# Fitting a helical minibinder to a Fido domain protein

How can a small protein cover a patch of greasy side chains while also satisfying the charges around it? That is the problem posed by this target, a Fido domain-containing protein from unclassified Candidatus Saccharibacteria. Its site is mostly helical, with leucine, isoleucine, valine and methionine lying among acidic, basic and amide groups.

Target sequence: MKFLTLDELELIHIQIIDASGGSQGTRDRGRLEAALAGMRQEVFGEALYPTIFEKAAVLLRGVIADHPFVDGNKRTGVMSALVFLNLNDYDTSDLTDKELEDFAVQVAVEHLEIPVIAAWLKAHSTKKK

Starting binder, 64 residues: DEVVRILKESVDEIRKLKENGDPDFEKNMDKILDEAKKKLKEIGVPEDWIRALLQMIRFLFNVQ

Backbone model:
């Protein structure tokens, strides 16, 4: 399983802001580190989030909830989760920008839990060969 | 940072195509992304990472 680095997550954010507008900048790199570390969290030597969809959900929610960027946290949260899935051979091309935006808002407003977010990501993902 | 520069140049060009209402937007976007792919391969970026990054950029400019 291939993971995003801190620099790669910031790179993704740079492109999102360049494409859609808004203010560039990272507010708190420590929060980015926490989101990435959360994906690999273990309890008694066992992964707390064992599936790729749970790991993607942790990243997605961490960025949306903790606001590590100056701008574009919702869009970066959902997009970075998709990039992580795509890097690990999942196809998410059936998602529209509207569906992704609506879900990002739902995560923020309804405080969705990891299992719910993971199930949504799984429903919109297909393993590539 | 060289990966960032290559991607920013590509995104800037694609954004300008969209803002100008280019009648061949998808075709010209594909050409820009093919050039970015070549540059990223030349500097040794892994193929799976290139694919994920270019898919992200396509998504950012796909309004429907």
């Amino acid at each position: 399983m291939k993971f995003l680095t801190l620099d790669e997550l910031e790179l993704i954010h740079i492109q999102i802001i360049d494409a859609s507008g808004g203010s560039q900048g990272t507010r708190d790199r420590g929060r980015l580190e926490a989101a990435l570390a959360g994906m690999r969290q273990e309890v008694f030597g066992e992964a707390l989030y064992p599936t790729i969809f749970e790991k993607a959900a942790v990243l997605l929610r961490g960025v949306i909830a903790d606001h590590p960027f100056v701008d574009g946290n919702k869009r970066t949260g959902v997009m970075s989760a998709l990039v992580f899935l795509n890097l690990n051979d999942y196809d998410t091309s059936d998602l529209t920008d509207k569906e992704l935006e609506d879900f990002a808002v739902q995560v923020a407003v309804e405080h969705l839990e990891i299992p719910v977010i993971a199930a949504w990501l799984k429903a919109h993902s297909t393993k590539k060969k | 940072d060289e990966v960032v520069r290559i991607l920013k140049e590509s995104v800037d060009e694609i954004r300008k195509l969209k803002e100008n209402g280019d009648p061949d937007f998808e075709k010209n976007m594909d050409k820009i992304l093919d050039e970015a792919k070549k540059k990223l391969k030349e500097i040794g970026v892994p193929e799976d990472w290139i694919r994920a990054l270019l898919q992200m950029i396509r998504f950012l400019f796909n309004v429907q």

The binder engages the site through helices 1 and 3. Each step applies a set of swaps to the running best, initially this starting design. Every structure and outcome here is computed, and none is measured.

## Step 1: D48S, R51N, L53K and F61Y

Binder D48 and R51 form salt bridges with target K2 and D89, respectively. L53 grazes target L11, and F61 rests against target A19.

The variant comes out far behind in the prediction, with no reliable placement on the target. Removing both bridging charges and putting lysine beside a leucine are plausible costs, though they cannot be separated.

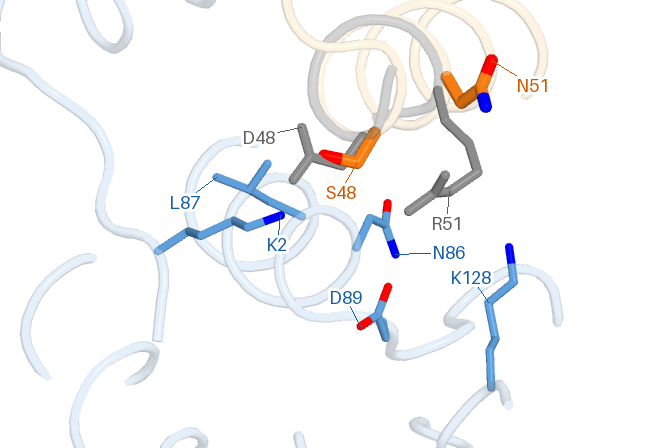
R51N and D48S, laid onto the earlier design's pose near target K2 and D89, with old side chains gray, new ones orange and target residues blue. Dashes in these pictures mark polar contacts in a single prediction; only those that persist from model to model count as bonds in the text.

## Step 2: L7R and M56L

Binder L7 lies against target L11 and Q15, while M56 nestles among target I12, Q15, M79 and V83.

This pair ranks much worse, and its binding mode is uncertain. Arginine brings charge to a largely nonpolar contact, and branched leucine may not follow methionine's path between the target side chains.

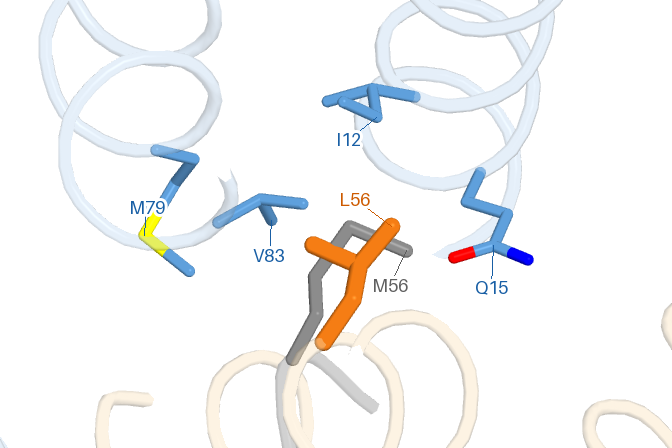
M56L among target I12, Q15, M79 and V83.

## Step 3: L60K and F61M

Binder L60 covers target Q15, I16 and A19, and its neighbor F61 also meets A19.

The swaps are predicted to diminish binding sharply, leaving no trustworthy complex. Burying a lysine without an acidic partner is expensive, which makes L60K the likelier culprit.

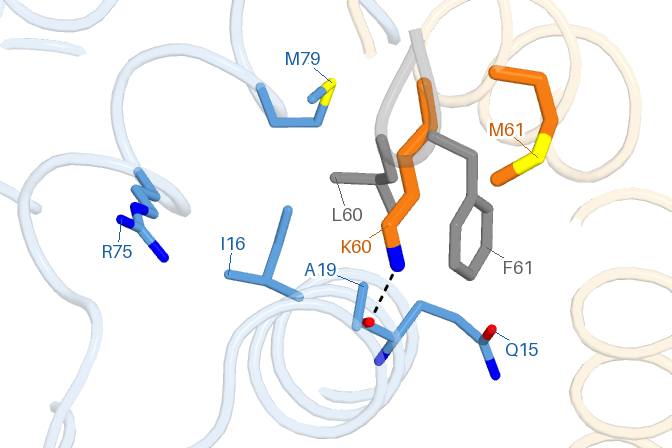
L60K and F61M near target Q15, I16 and A19.

## Step 4: L7F and K8H

Binder L7 contacts target L11 and Q15. K8 leans on target I14 and pairs with the charge of target D18.

The result ranks worse. F7 keeps leucine's partners, but H8 offers D18 only a hydrogen bond. Binder V3, V4 and A52 lose contact with target L11, I14 and N86, respectively. Histidine is shorter than lysine and mostly neutral, so it probably holds this edge less well.

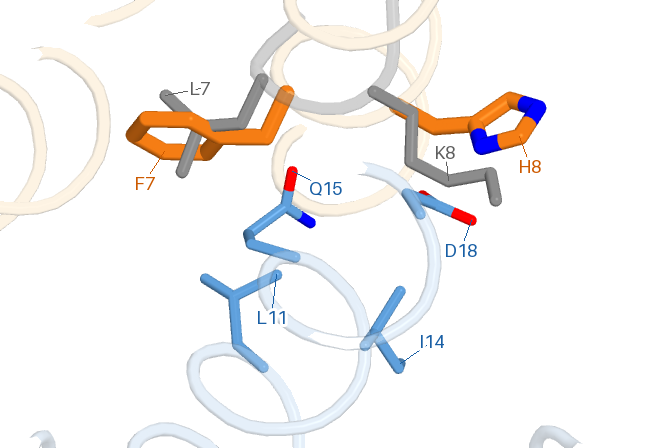
L7F and K8H beside target L11, I14, Q15 and D18.

## Step 5: V3I, R15N, Q55M and L60Y

Binder V3 touches target L11, and R15 donates a hydrogen bond to the backbone of target D18. Q55 brushes target N86 and K128, while L60 sits over target Q15, I16 and A19.

The combination is computed to be strongly unfavorable, and no dependable pose emerges. Tyrosine may be too bulky for leucine's space, but any of the swaps could contribute.

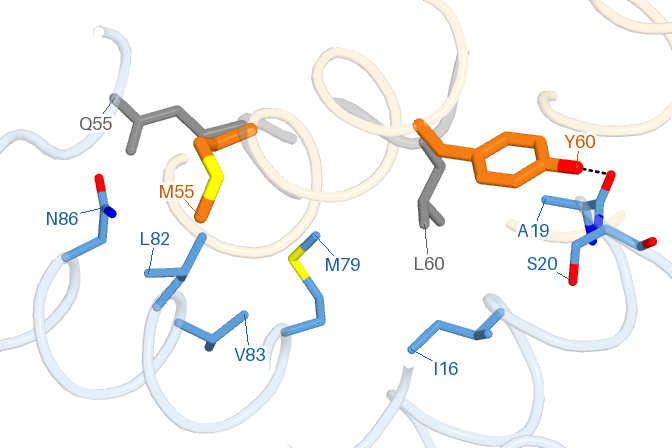
L60Y and Q55M with target I16, A19, M79 and N86.

## Step 6: R15Y and F59L

Binder R15 bonds to the backbone of target D18. The F59 ring spreads across target M79, L95, T96, D97 and L100.

This design is predicted to bind more weakly. Y15 only skims target A19. L59 retains M79, T96 and L100, and binder L60 gains contact with M79. The lost hydrogen bond and smaller footprint are possible causes, neither established.

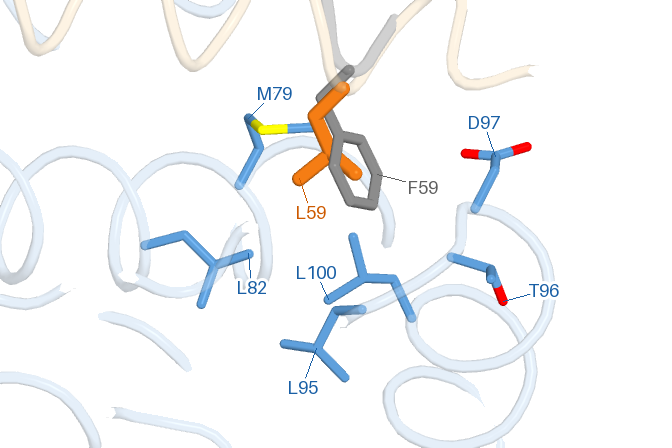
F59L facing target M79, L95, T96, D97 and L100.

## Step 7: V4M, D48Y, W49N and L60M

Binder V4 meets target L11 and I14, D48 pairs with target K2, and W49 covers target L4, E8 and V83. L60 lies on target Q15, I16 and A19.

The variant ranks far worse and cannot be positioned with confidence. Giving up both a salt bridge and tryptophan's broad nonpolar face may leave the start of helix 3 poorly anchored.

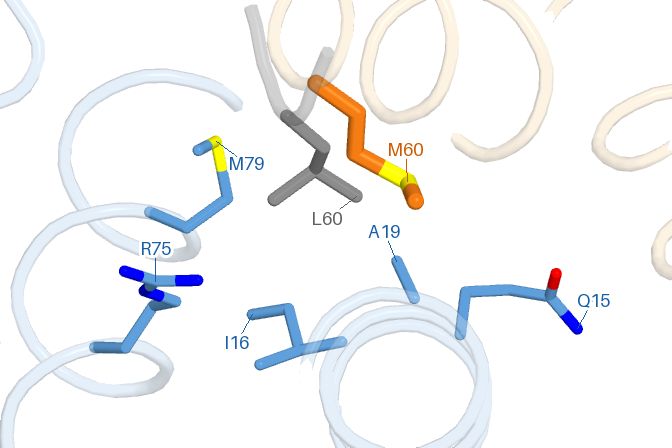
L60M near target Q15, I16, A19 and M79.

## Step 8: R15Q and F59M

Binder R15 reaches the backbone of target D18, and F59 spans target M79 and the stretch from L95 to L100.

The prediction is essentially unchanged, so the starting design remains the running best. Q15 of the binder grazes target A19, while M59 contacts target M79 and L82. Apparently neither the arginine's hydrogen bond nor the ring is indispensable, which weakens both explanations for step 6.

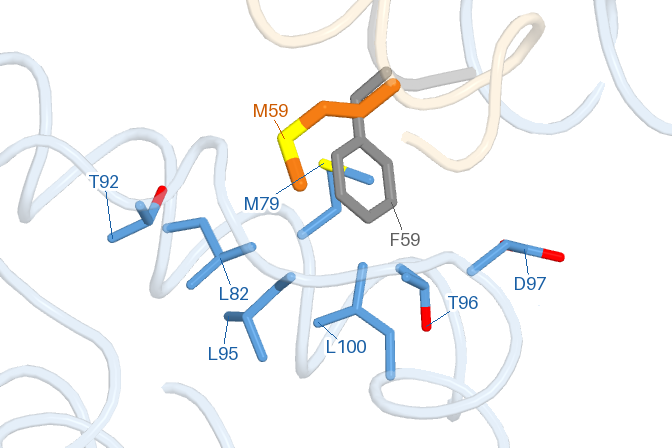
F59M with target M79, L82, L95 and L100.

## Step 9: R15D and D48E

Binder R15 bonds to the backbone of target D18. D48 touches target K2 and L87, forming a salt bridge with the lysine.

The pair comes out far behind in the prediction. E48 preserves the aspartate's contacts, whereas D15 finds no lasting partner. Since neutral glutamine was tolerated at position 15, the new negative charge may be the trouble, perhaps through repulsion from target D18.

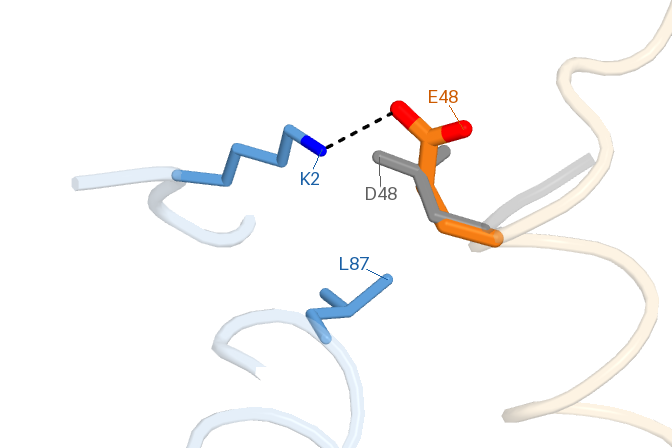
D48E beside target K2 and L87.

## Step 10: R15K and M56I

Binder R15 hydrogen-bonds to the backbone of target D18, and M56 fits among target I12, Q15, M79 and V83.

Binding is predicted to be much weaker, with no credible docking arrangement. Lysine preserves the charge, so suspicion falls on isoleucine, which branches near the backbone and lacks methionine's reach.

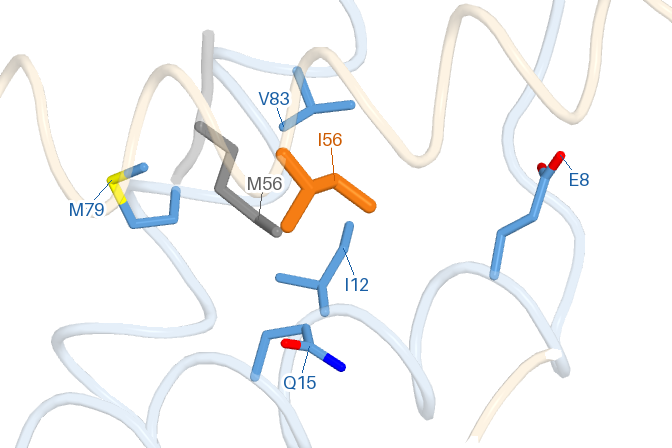
M56I among target I12, Q15, M79 and V83.

## Step 11: I14L, W49L, Q55E and F59I

Binder I14 has no persistent target contact, and Q55 skims target N86 and K128. W49 covers target L4, E8 and V83, while F59 spans target M79 and its neighbors.

These swaps are predicted to boost binding, and all are carried into the new running best. L14 still lacks a steady partner, L49 meets target E8 and L87, E55 touches target S93, and I59 keeps only M79. Binder R51 gains a hydrogen bond to the backbone of target N86, L53 settles against target L11, and L60 trades target Q15 for M79. Smaller side chains may let helix 3 seat better, though no single swap can be credited.

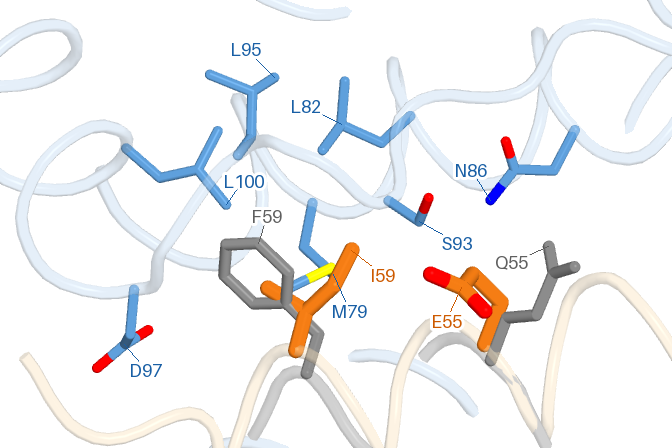
F59I and Q55E near target M79, L82, N86 and S93.

## Step 12: K8Y and E55T

In the running best, binder K8 touches target I14, forms a salt bridge with target D18 and makes a backbone hydrogen bond with target Q15. E55 contacts target S93.

The change is computed to be highly unfavorable. Y8 merely rests against D18, and T55 brushes target N86. Binder V4 loses target I14, and L53 loses target L11. As with histidine, the missing lysine charge is a likely cost.

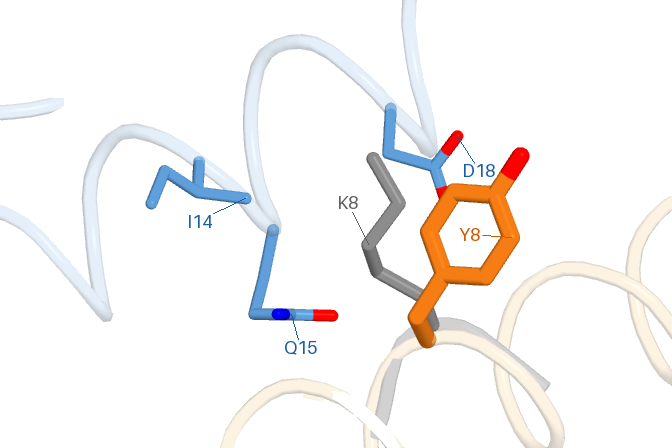
K8Y beside target I14, Q15 and D18.

## Step 13: A52S and E55L

Binder A52 tucks against target N86 and L87, and E55 lies by target S93.

This variant ranks much worse. S52 keeps only L87, while L55 takes up N86. On helix 1, binder V3, V4 and L7 all lose target L11. Such distant losses suggest that the binder shifts, perhaps because the new side chains crowd this corner.

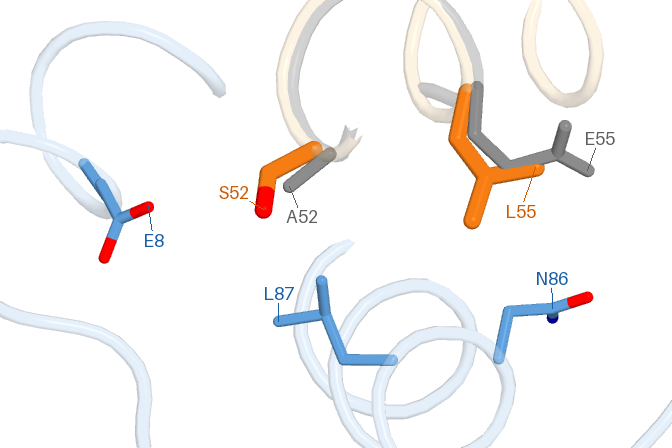
A52S and E55L near target E8, N86 and L87, with the old binder laid onto the new pose.

## Step 14: V4A, R51I, M56F and F61Y

Binder V4 contacts target L11 and I14, and R51 binds target D89 and the backbone of N86. M56 sits among target I12, Q15, M79 and V83, and F61 meets target A19.

The design falls far behind in the prediction, its pose unresolved. Isoleucine cannot supply arginine's polar bonds, and a rigid ring may not fit methionine's niche.

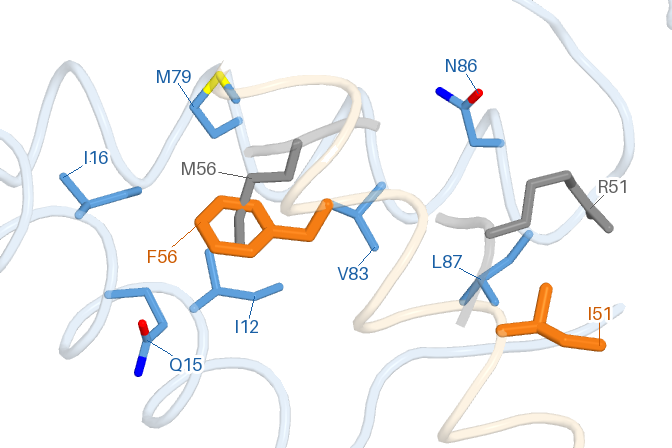
M56F and R51I with target I12, M79, V83 and N86.

## Step 15: L7M and Q64P

Binder L7 rests against target L11 and Q15, while the terminal Q64 grazes target T96.

The variant ranks about level and is not carried forward. M7 keeps the same partners, and P64 has none that persist. Binder I59 gains target D97, while K8 loses its hydrogen bond with target Q15 and E55 leaves target S93. Methionine seems an adequate nonpolar substitute here.

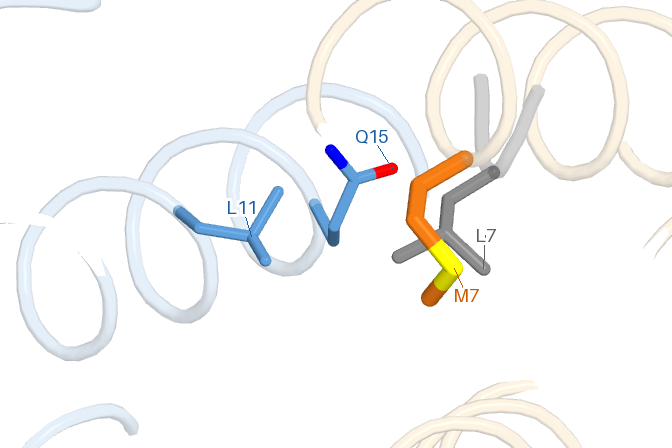
L7M against target L11 and Q15.

## Step 16: L7D, R15Q, L53Q and L60V

Binder L7 and L53 both touch target L11, R15 bonds to the backbone of target D18, and L60 covers target I16, A19 and M79.

The set is predicted to diminish binding greatly, and no convincing pose is found. R15Q was tolerated in step 8, so the likelier costs are polar groups around target L11 and valine's shorter reach.

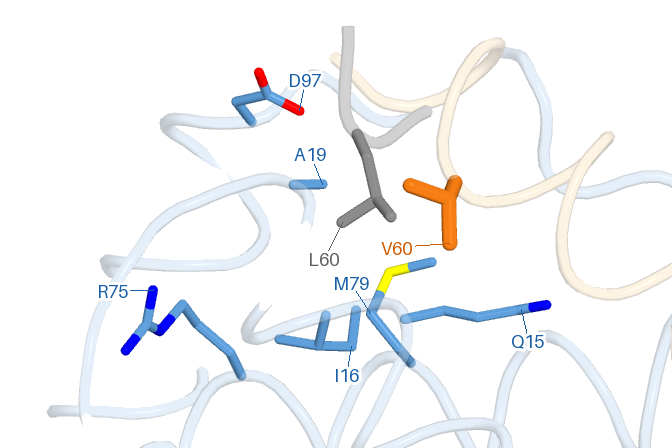
L60V near target I16, A19 and M79.

## Step 17: D1S and P46E

Binder D1 and P46 both lie in loops, and neither has a stable target contact.

The pair comes out ahead in the prediction and becomes the running best. S1 stays unengaged, but E46 forms a salt bridge with target K2. Binder D48 keeps its own bridge to K2, although it loses its packing with K2 and L87 and now lies near the like-charged target D89. E55 leaves target S93. The added charge pair probably explains the gain, but D1S may contribute.

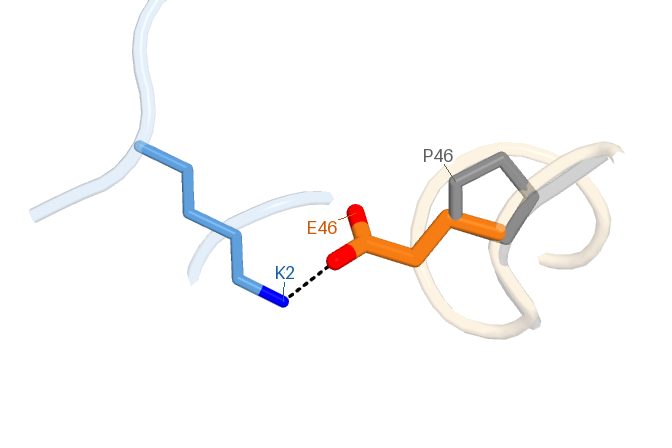
P46E beside target K2.

## The resulting design

The overall best carries D1S, I14L, P46E, W49L, Q55E and F59I. It ranks far better than the start, with a confidently predicted interface.

Final sequence: SEVVRILKESVDELRKLKENGDPDFEKNMDKILDEAKKKLKEIGVEEDLIRALLEMIRILFNVQ

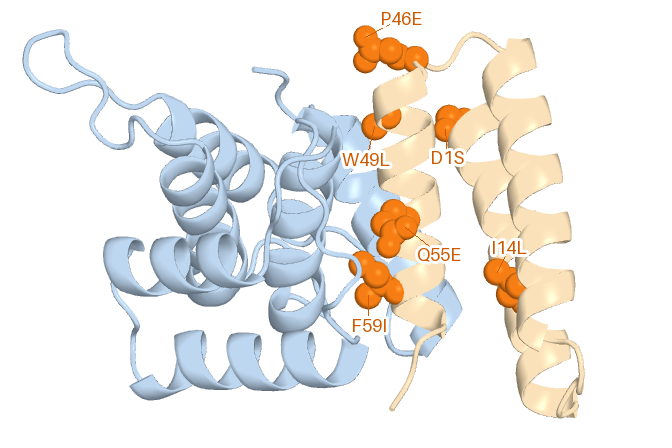
The whole final complex, with the target pale blue, the binder pale orange and side chains that differ from the start as orange spheres.

## What this target wants

The predictions favor a closely fitted nonpolar center. Binder M56 lies among target I12, Q15, M79 and V83, and L60 covers target I16, A19 and M79. Every variant that replaces either loses a reliable pose, even with similar side chains, though other swaps always come along. Binder V3, V4, L7 and L53 surround target L11, where nonpolar groups are preferred and methionine also serves at position 7. Small A52 fits against target N86 and L87, and medium aliphatic residues suffice at binder positions 49 and 59.

At the rim, the predictions favor complementary charges: binder K8 for target D18, R51 for target D89, and E46 and D48 for target K2. They argue against an acid at binder position 15, and against charged or polar replacements at 7, 53 and 60. Variants with threonine or leucine in place of E55 also fare poorly. Because the swaps come in groups, each of these preferences remains an inference.